Biochemist: The target is a bacterial AMMECR1 domain-containing protein, with this sequence: MARQAVEHYVRYKASLPLPSDTPKELLTGKAATFVSLHRKGRLRGCIGTLEPWQENVAEEIIQNAVSACSRDPRFSPVRTDELQDLEISVDVLSAPEKIGSPGELQVKKYGVIVTSGHKRGVLLPDLHGVETVEEQVSIAMQKAGIRPGDTMQLQRFKVTRHV

The starting minibinder is: NRELRYLMQSLLATPEPVEFESEAELEAMYERLAIYMNPEQRAKFRELLEEYLAERRANGGKPPNPEARLAEMYRRFLDFLNQ

All structures and outcomes here are computed predictions, with no measurements behind them.

What happens with E16D and L33E in the binder?

Structural biologist: The predicted effect is strongly negative. In the binder's loop, E16 hydrogen-bonds to target H38 and the R74 backbone and rests against L43. The shorter aspartate loses these contacts, and neighbouring binder P15 leaves its site. In helix 2, E33 keeps the leucine's contact with target P73 and adds a salt bridge to target R71. The loop disruption may explain the loss, but neither replacement is tested alone.

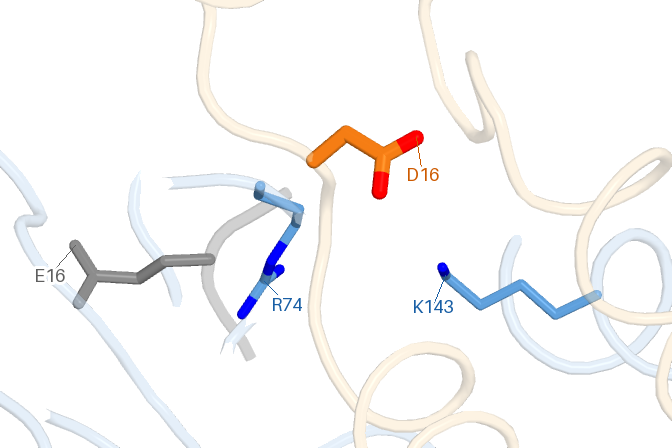
E16D near target R74 and K143, with the old binder laid onto the new pose, the old side chain gray, the new one orange and target residues blue. Dashes in these pictures mark polar contacts in a single prediction; the text follows the consensus of the predictions, so the two can differ.

Biochemist: What about L11S and L12K in helix 1?

Structural biologist: This mutant scores far below the parent, still the starting design. Binder L11 lies against target P73 and R74, whereas serine reaches only R74. K12 preserves the backbone hydrogen bond to target K143 and adds packing there. Lost hydrophobic cover on the proline, or bringing two lysines together, could be responsible.

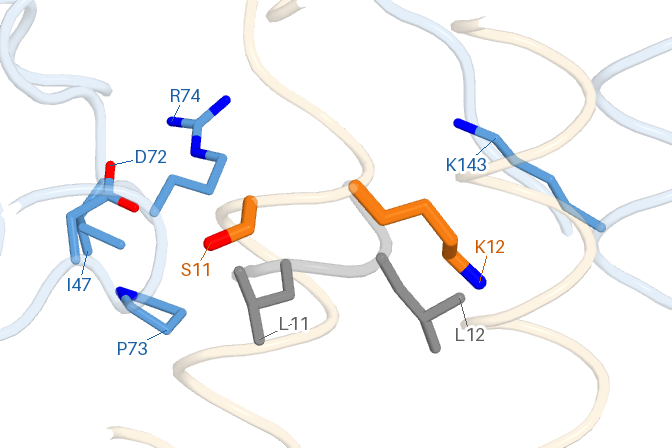
L11S and L12K, with target P73, R74 and K143.

Biochemist: And S10Y with A68N?

Structural biologist: The modelled interface deteriorates sharply, and the binder cannot be placed reliably. In the parent, S10 sits against target I47 and hydrogen-bonds to the G48 backbone, while A68 in helix 4 touches target Q142. Tyrosine may be too bulky so close to the target backbone, though there is no dependable pose to confirm that.

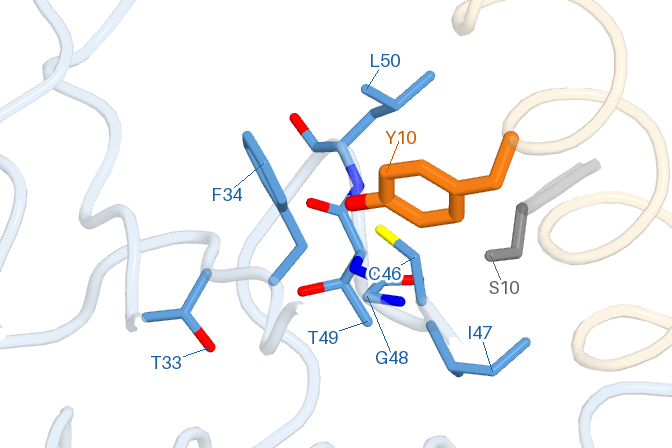
S10Y, with target F34, I47, G48 and L50.

Biochemist: How do L12I, L26F and E72H fare?

Structural biologist: The modelled interface improves, and this mutant becomes the parent. Binder E72 in helix 4 has no stable target contact, but histidine lies against target K143, A144 and G145. I12 keeps the backbone bond to target K143, and F26, like the leucine before it, makes no lasting contact. Binder Q9 also gains hydrogen bonds to the backbone of target G48 and L50. The added contacts plausibly help, but the credit belongs to the set.

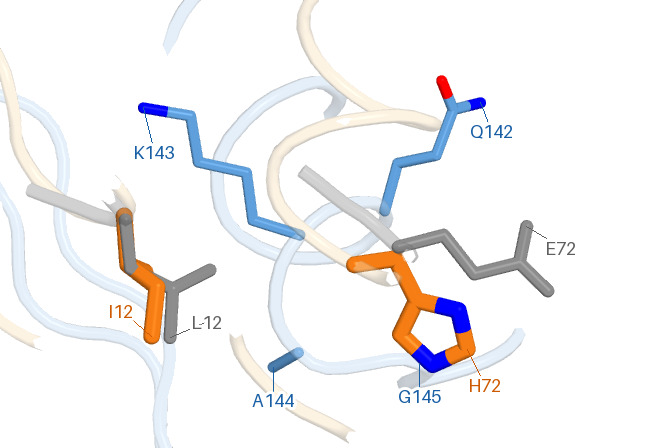
E72H and L12I, with target Q142, K143, A144 and G145.

Biochemist: What do R5F, E16D and N65D do to that parent?

Structural biologist: Their predicted effect is negative. Binder D16 still reaches target H38 and L43 but loses C46 and the R74 backbone bond, suggesting that length matters even when charge is conserved. D65, in a binder loop, gives up the asparagine's hydrogen bond to target Q142. F5 loses only the arginine's glancing contact with target W53.

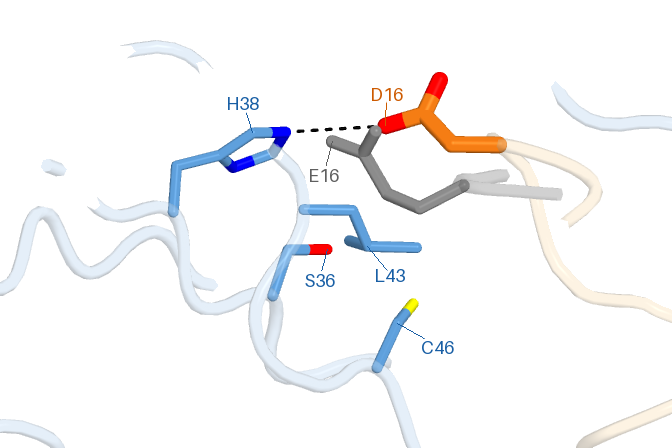
E16D, with target S36, H38, L43 and C46.

Biochemist: Suppose the replacements are R2F and E16L?

Structural biologist: The mutant scores below the parent. Either side chain at binder position 2 rests on target W53. Leucine at 16 has no carboxylate to hydrogen-bond with target H38, and it also leaves L43, C46 and R74, meeting L127 instead. A hydrophobic residue here seems to seat the loop differently.

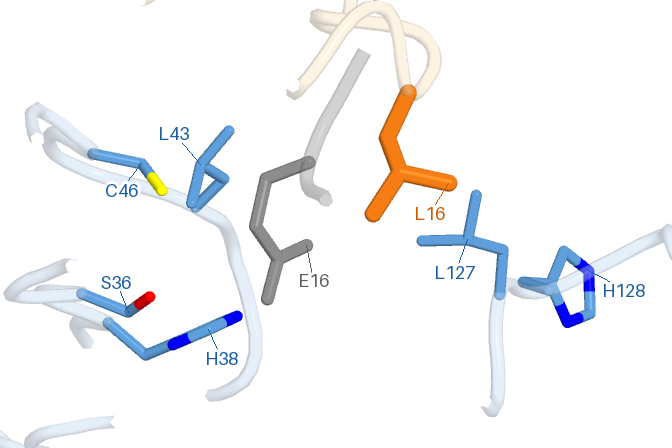
E16L, with target H38, L43, C46 and L127.

Biochemist: What comes of R5K with A71G?

Structural biologist: The predicted effect is about neutral, so the parent stays. Binder K5 grazes target W53 just as arginine does. Glycine in helix 4 removes the methyl group lying against target K143, while binder E67 gains a salt bridge to that lysine. The loss and gain may offset each other.

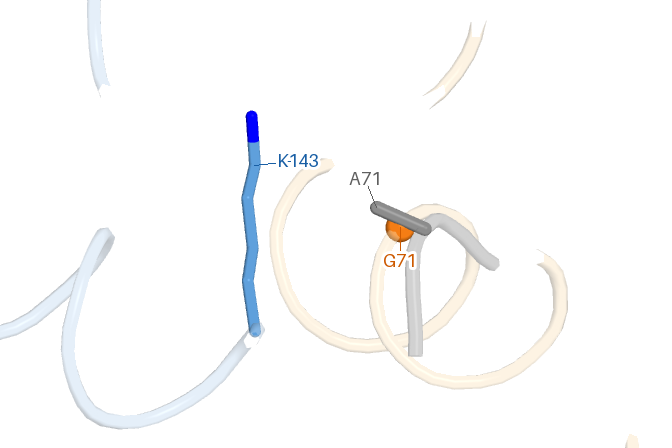
A71G beside target K143.

Biochemist: And E3M, P15A and H72A together?

Structural biologist: The modelled interface deteriorates. Binder P15 nestles against target F34, C46 and L124, a nonpolar patch suited to its rigid ring, whereas alanine shifts to L123 and L127. A72 loses the histidine's packing on target K143 through G145. M3 in helix 1 exchanges a salt bridge with target R71 for packing. Any of these could contribute.

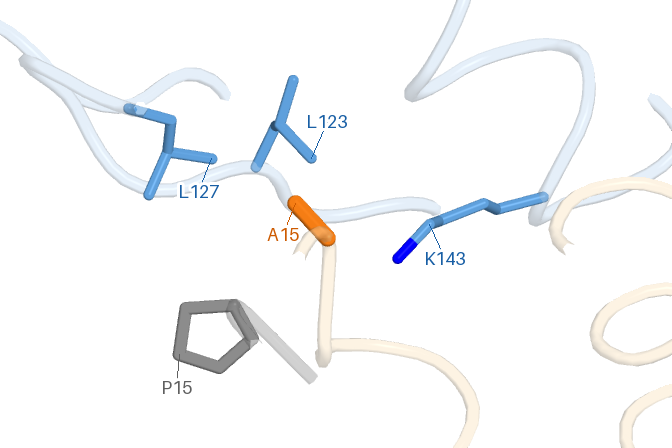
P15A near target L123, L127 and K143, with the old binder laid onto the new pose.

Biochemist: How does the binder respond to S10L and L11Y?

Structural biologist: It scores far below the parent, with no trustworthy pose. The parent's S10 bonds to the target G48 backbone, and its L11 covers target P73 and R74. Both leucine and tyrosine at position 10 now accompany an uncertain placement, which suggests a tight space suited to serine, although each comes with another replacement.

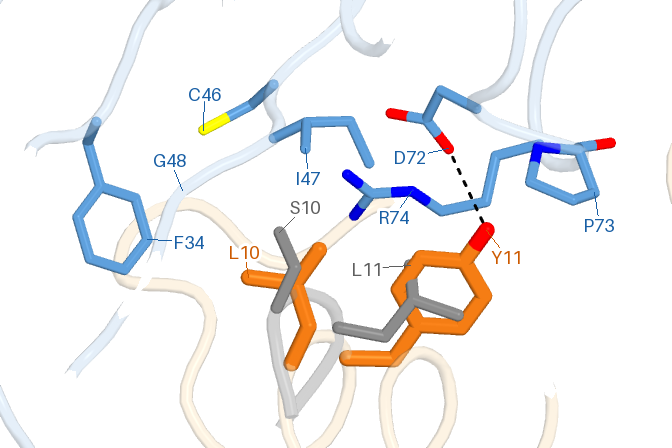
S10L and L11Y, with target I47, G48, P73 and R74.

Biochemist: What if E16D is paired with R69F?

Structural biologist: The predicted effect is negative. Binder position 69 makes no persistent target contact either way. D16 retains target L43 and the R74 backbone bond but loses H38 and C46. Each aspartate mutant sheds a different set of contacts, as though the side chain were too short to satisfy them all.

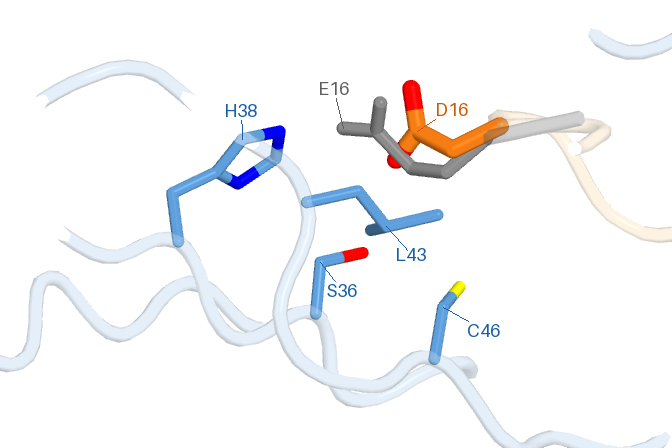
E16D, shown with target H38, L43 and C46.

Biochemist: What about Y6T, F20L and A68L?

Structural biologist: The modelled interface deteriorates badly. Binder Y6 in helix 1 spreads across target I47, T49, W53, Q63 and S67 and hydrogen-bonds to N64 and S67. Threonine keeps only W53. In the loop, L20 still touches target R74, while L68 merely brushes target I139 and Q142, loosening the alanine's contact with the latter. Losing the tyrosine is the likeliest cause, though it is not isolated.

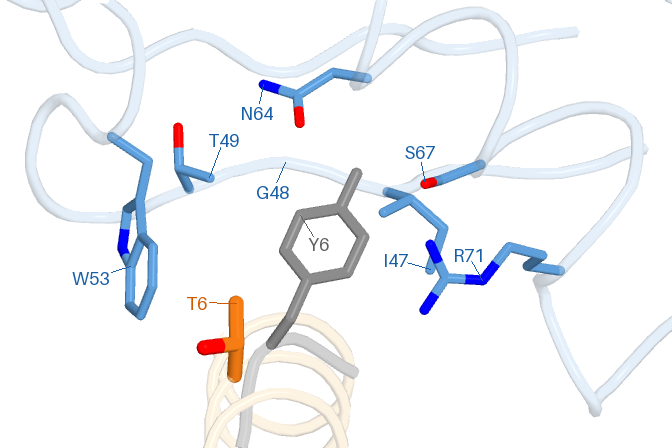
Y6T, with target I47, T49, W53, N64 and S67.

Biochemist: And Y6L, P15Y and A68D?

Structural biologist: That combination scores far below the parent. Binder L6 retains packing on target I47, T49 and W53 but has no hydroxyl for the hydrogen bonds. Y15 leaves the proline's patch for target L123, L127, V130 and I139, perhaps because it is too large. D68 loses contact with target Q142. The damage may be spread over these sites.

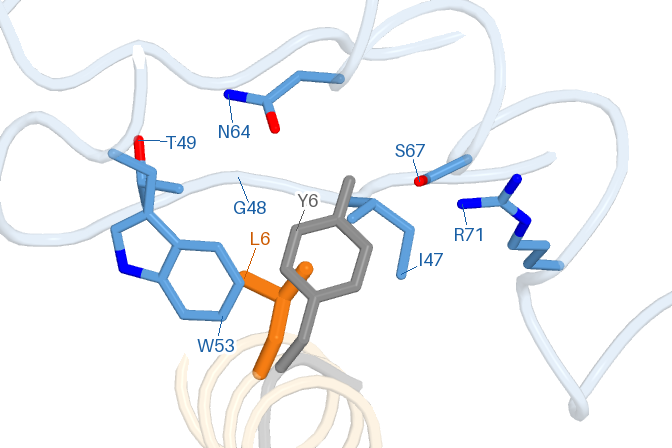
Y6L, with target I47, T49, W53, N64 and S67.

Biochemist: Where do L7F, P15R and R32A lead?

Structural biologist: To a strongly negative predicted effect. Binder R15 forms a salt bridge with target D91, but abandons F34 and C46 and approaches the like charge of target R161. In helix 2, A32 still touches target P73 but loses the arginine's hydrogen bond to its backbone and the packing on F75. F7 extends the leucine's contact with target R71 to I47 and P73, apparently too little to compensate.

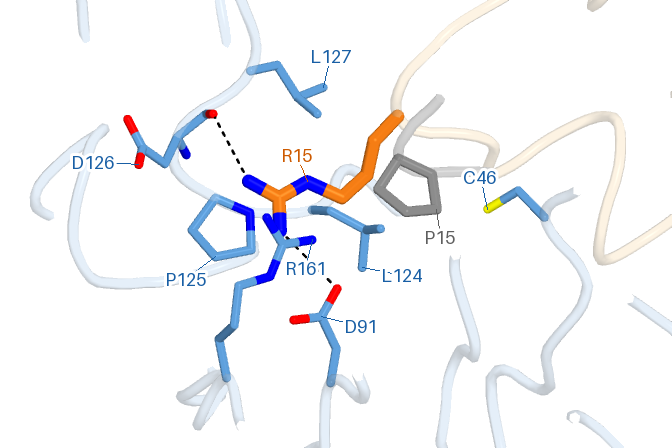
P15R, with target C46, D91, L124, L127 and R161.

Biochemist: How about Y6Q with E55A?

Structural biologist: The mutant scores below the parent. Binder position 55 in helix 3 has no steady contact before or after. Q6 keeps only target W53 and, though polar, reproduces none of the tyrosine's hydrogen bonds. Binder Q9 loses its bonds to the target backbone too. Taken with threonine and leucine, this suggests the site favors a ring and hydroxyl together.

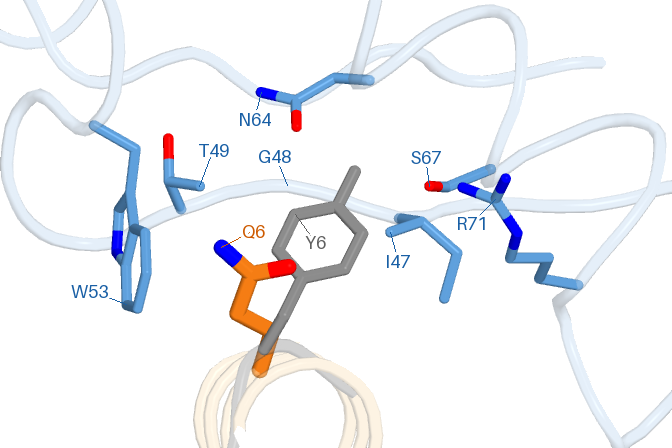
Y6Q, with target I47, W53, N64 and S67.

Biochemist: What happens when E3M is combined with A71G?

Structural biologist: The predicted effect is positive, and both replacements pass into the new parent. Binder M3 lies against target R71 in place of the glutamate's salt bridge, and G71 only skims target K143, where alanine packs. Methionine can suit the aliphatic stem of an arginine, but the contacts do not clearly explain the gain. A71G is neutral alongside R5K, which hints at a role for M3, whose earlier mutant may have suffered from P15A or H72A.

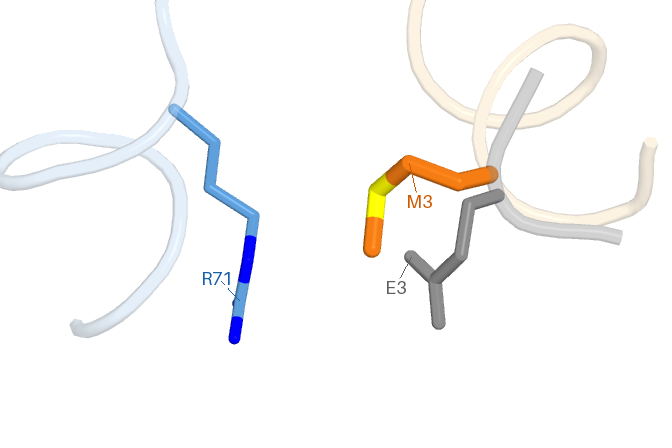
E3M beside target R71.

Biochemist: And L33K with N65L?

Structural biologist: The modelled interface deteriorates severely, leaving the binder's position uncertain. In the parent, L33 rests on target P73 and N65 only grazes target Q142. Both lysine and the earlier glutamate at 33 accompany large losses, so charge may be unwelcome beside that proline, but neither appears alone.

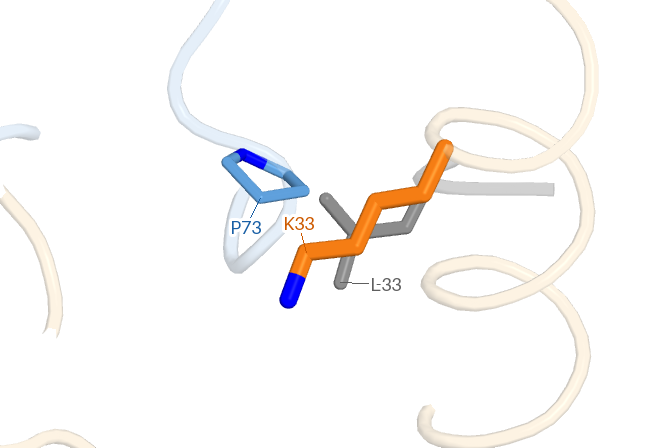
L33K beside target P73.

Biochemist: What do R75Q and F80Y do?

Structural biologist: The mutant scores about level with the parent, which is retained. In helix 4, Q75 loses the arginine's hydrogen bond to the target R120 backbone and only brushes R120 and K143. Binder H72 gains a bond to the target Q142 backbone, possibly compensating. Neither residue at binder position 80 engages the target steadily.

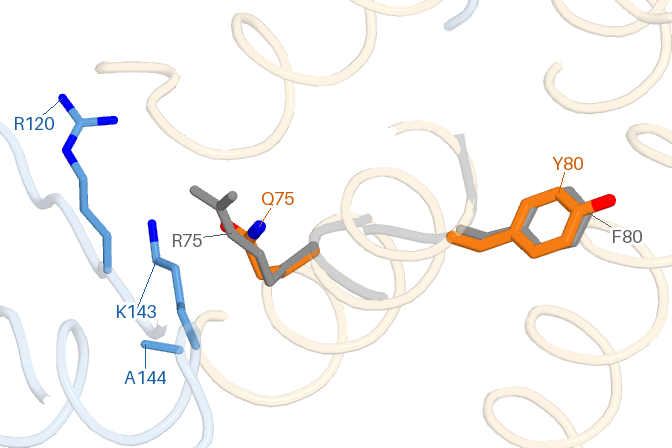
R75Q and F80Y, with target R120, K143 and A144.

Biochemist: Which design is best overall?

Structural biologist: The one carrying E3M, L12I, L26F, A71G and E72H. It scores above the start, and its interface is predicted with confidence. Its sequence is: NRMLRYLMQSLIATPEPVEFESEAEFEAMYERLAIYMNPEQRAKFRELLEEYLAERRANGGKPPNPEARLGHMYRRFLDFLNQ

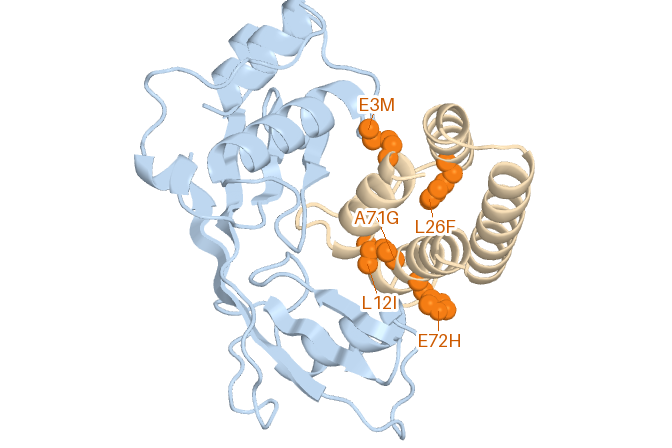
The whole final complex, with the target pale blue, the binder pale orange and side chains that differ from the start as orange spheres.

Biochemist: So what does this target want from a binder?

Structural biologist: The replacements come in groups, so individual preferences are inferences. In helix 1, the predictions favor tyrosine at 6, covering target I47, T49 and W53 while bonding to N64 and S67, and a small serine at 10 against the target G48 backbone. In the loop, they favor proline at 15 on target F34, C46 and L124, and glutamate at 16, long enough to reach target L43 and C46.

Around target P73, R74 and F75, they favor binder leucines at 11 and 33, with arginine at 32 bonding to the backbone. Methionine at 3 against target R71 and histidine at 72 against target K143 each belong to a favorable combination, while binder positions 71 and 75 appear tolerant.

The predictions argue against bulk at 10, charge at 33, a shorter or nonpolar residue at 16, and replacing Y6 or P15. A new salt bridge or extra packing is not expected to make up for losing those central contacts.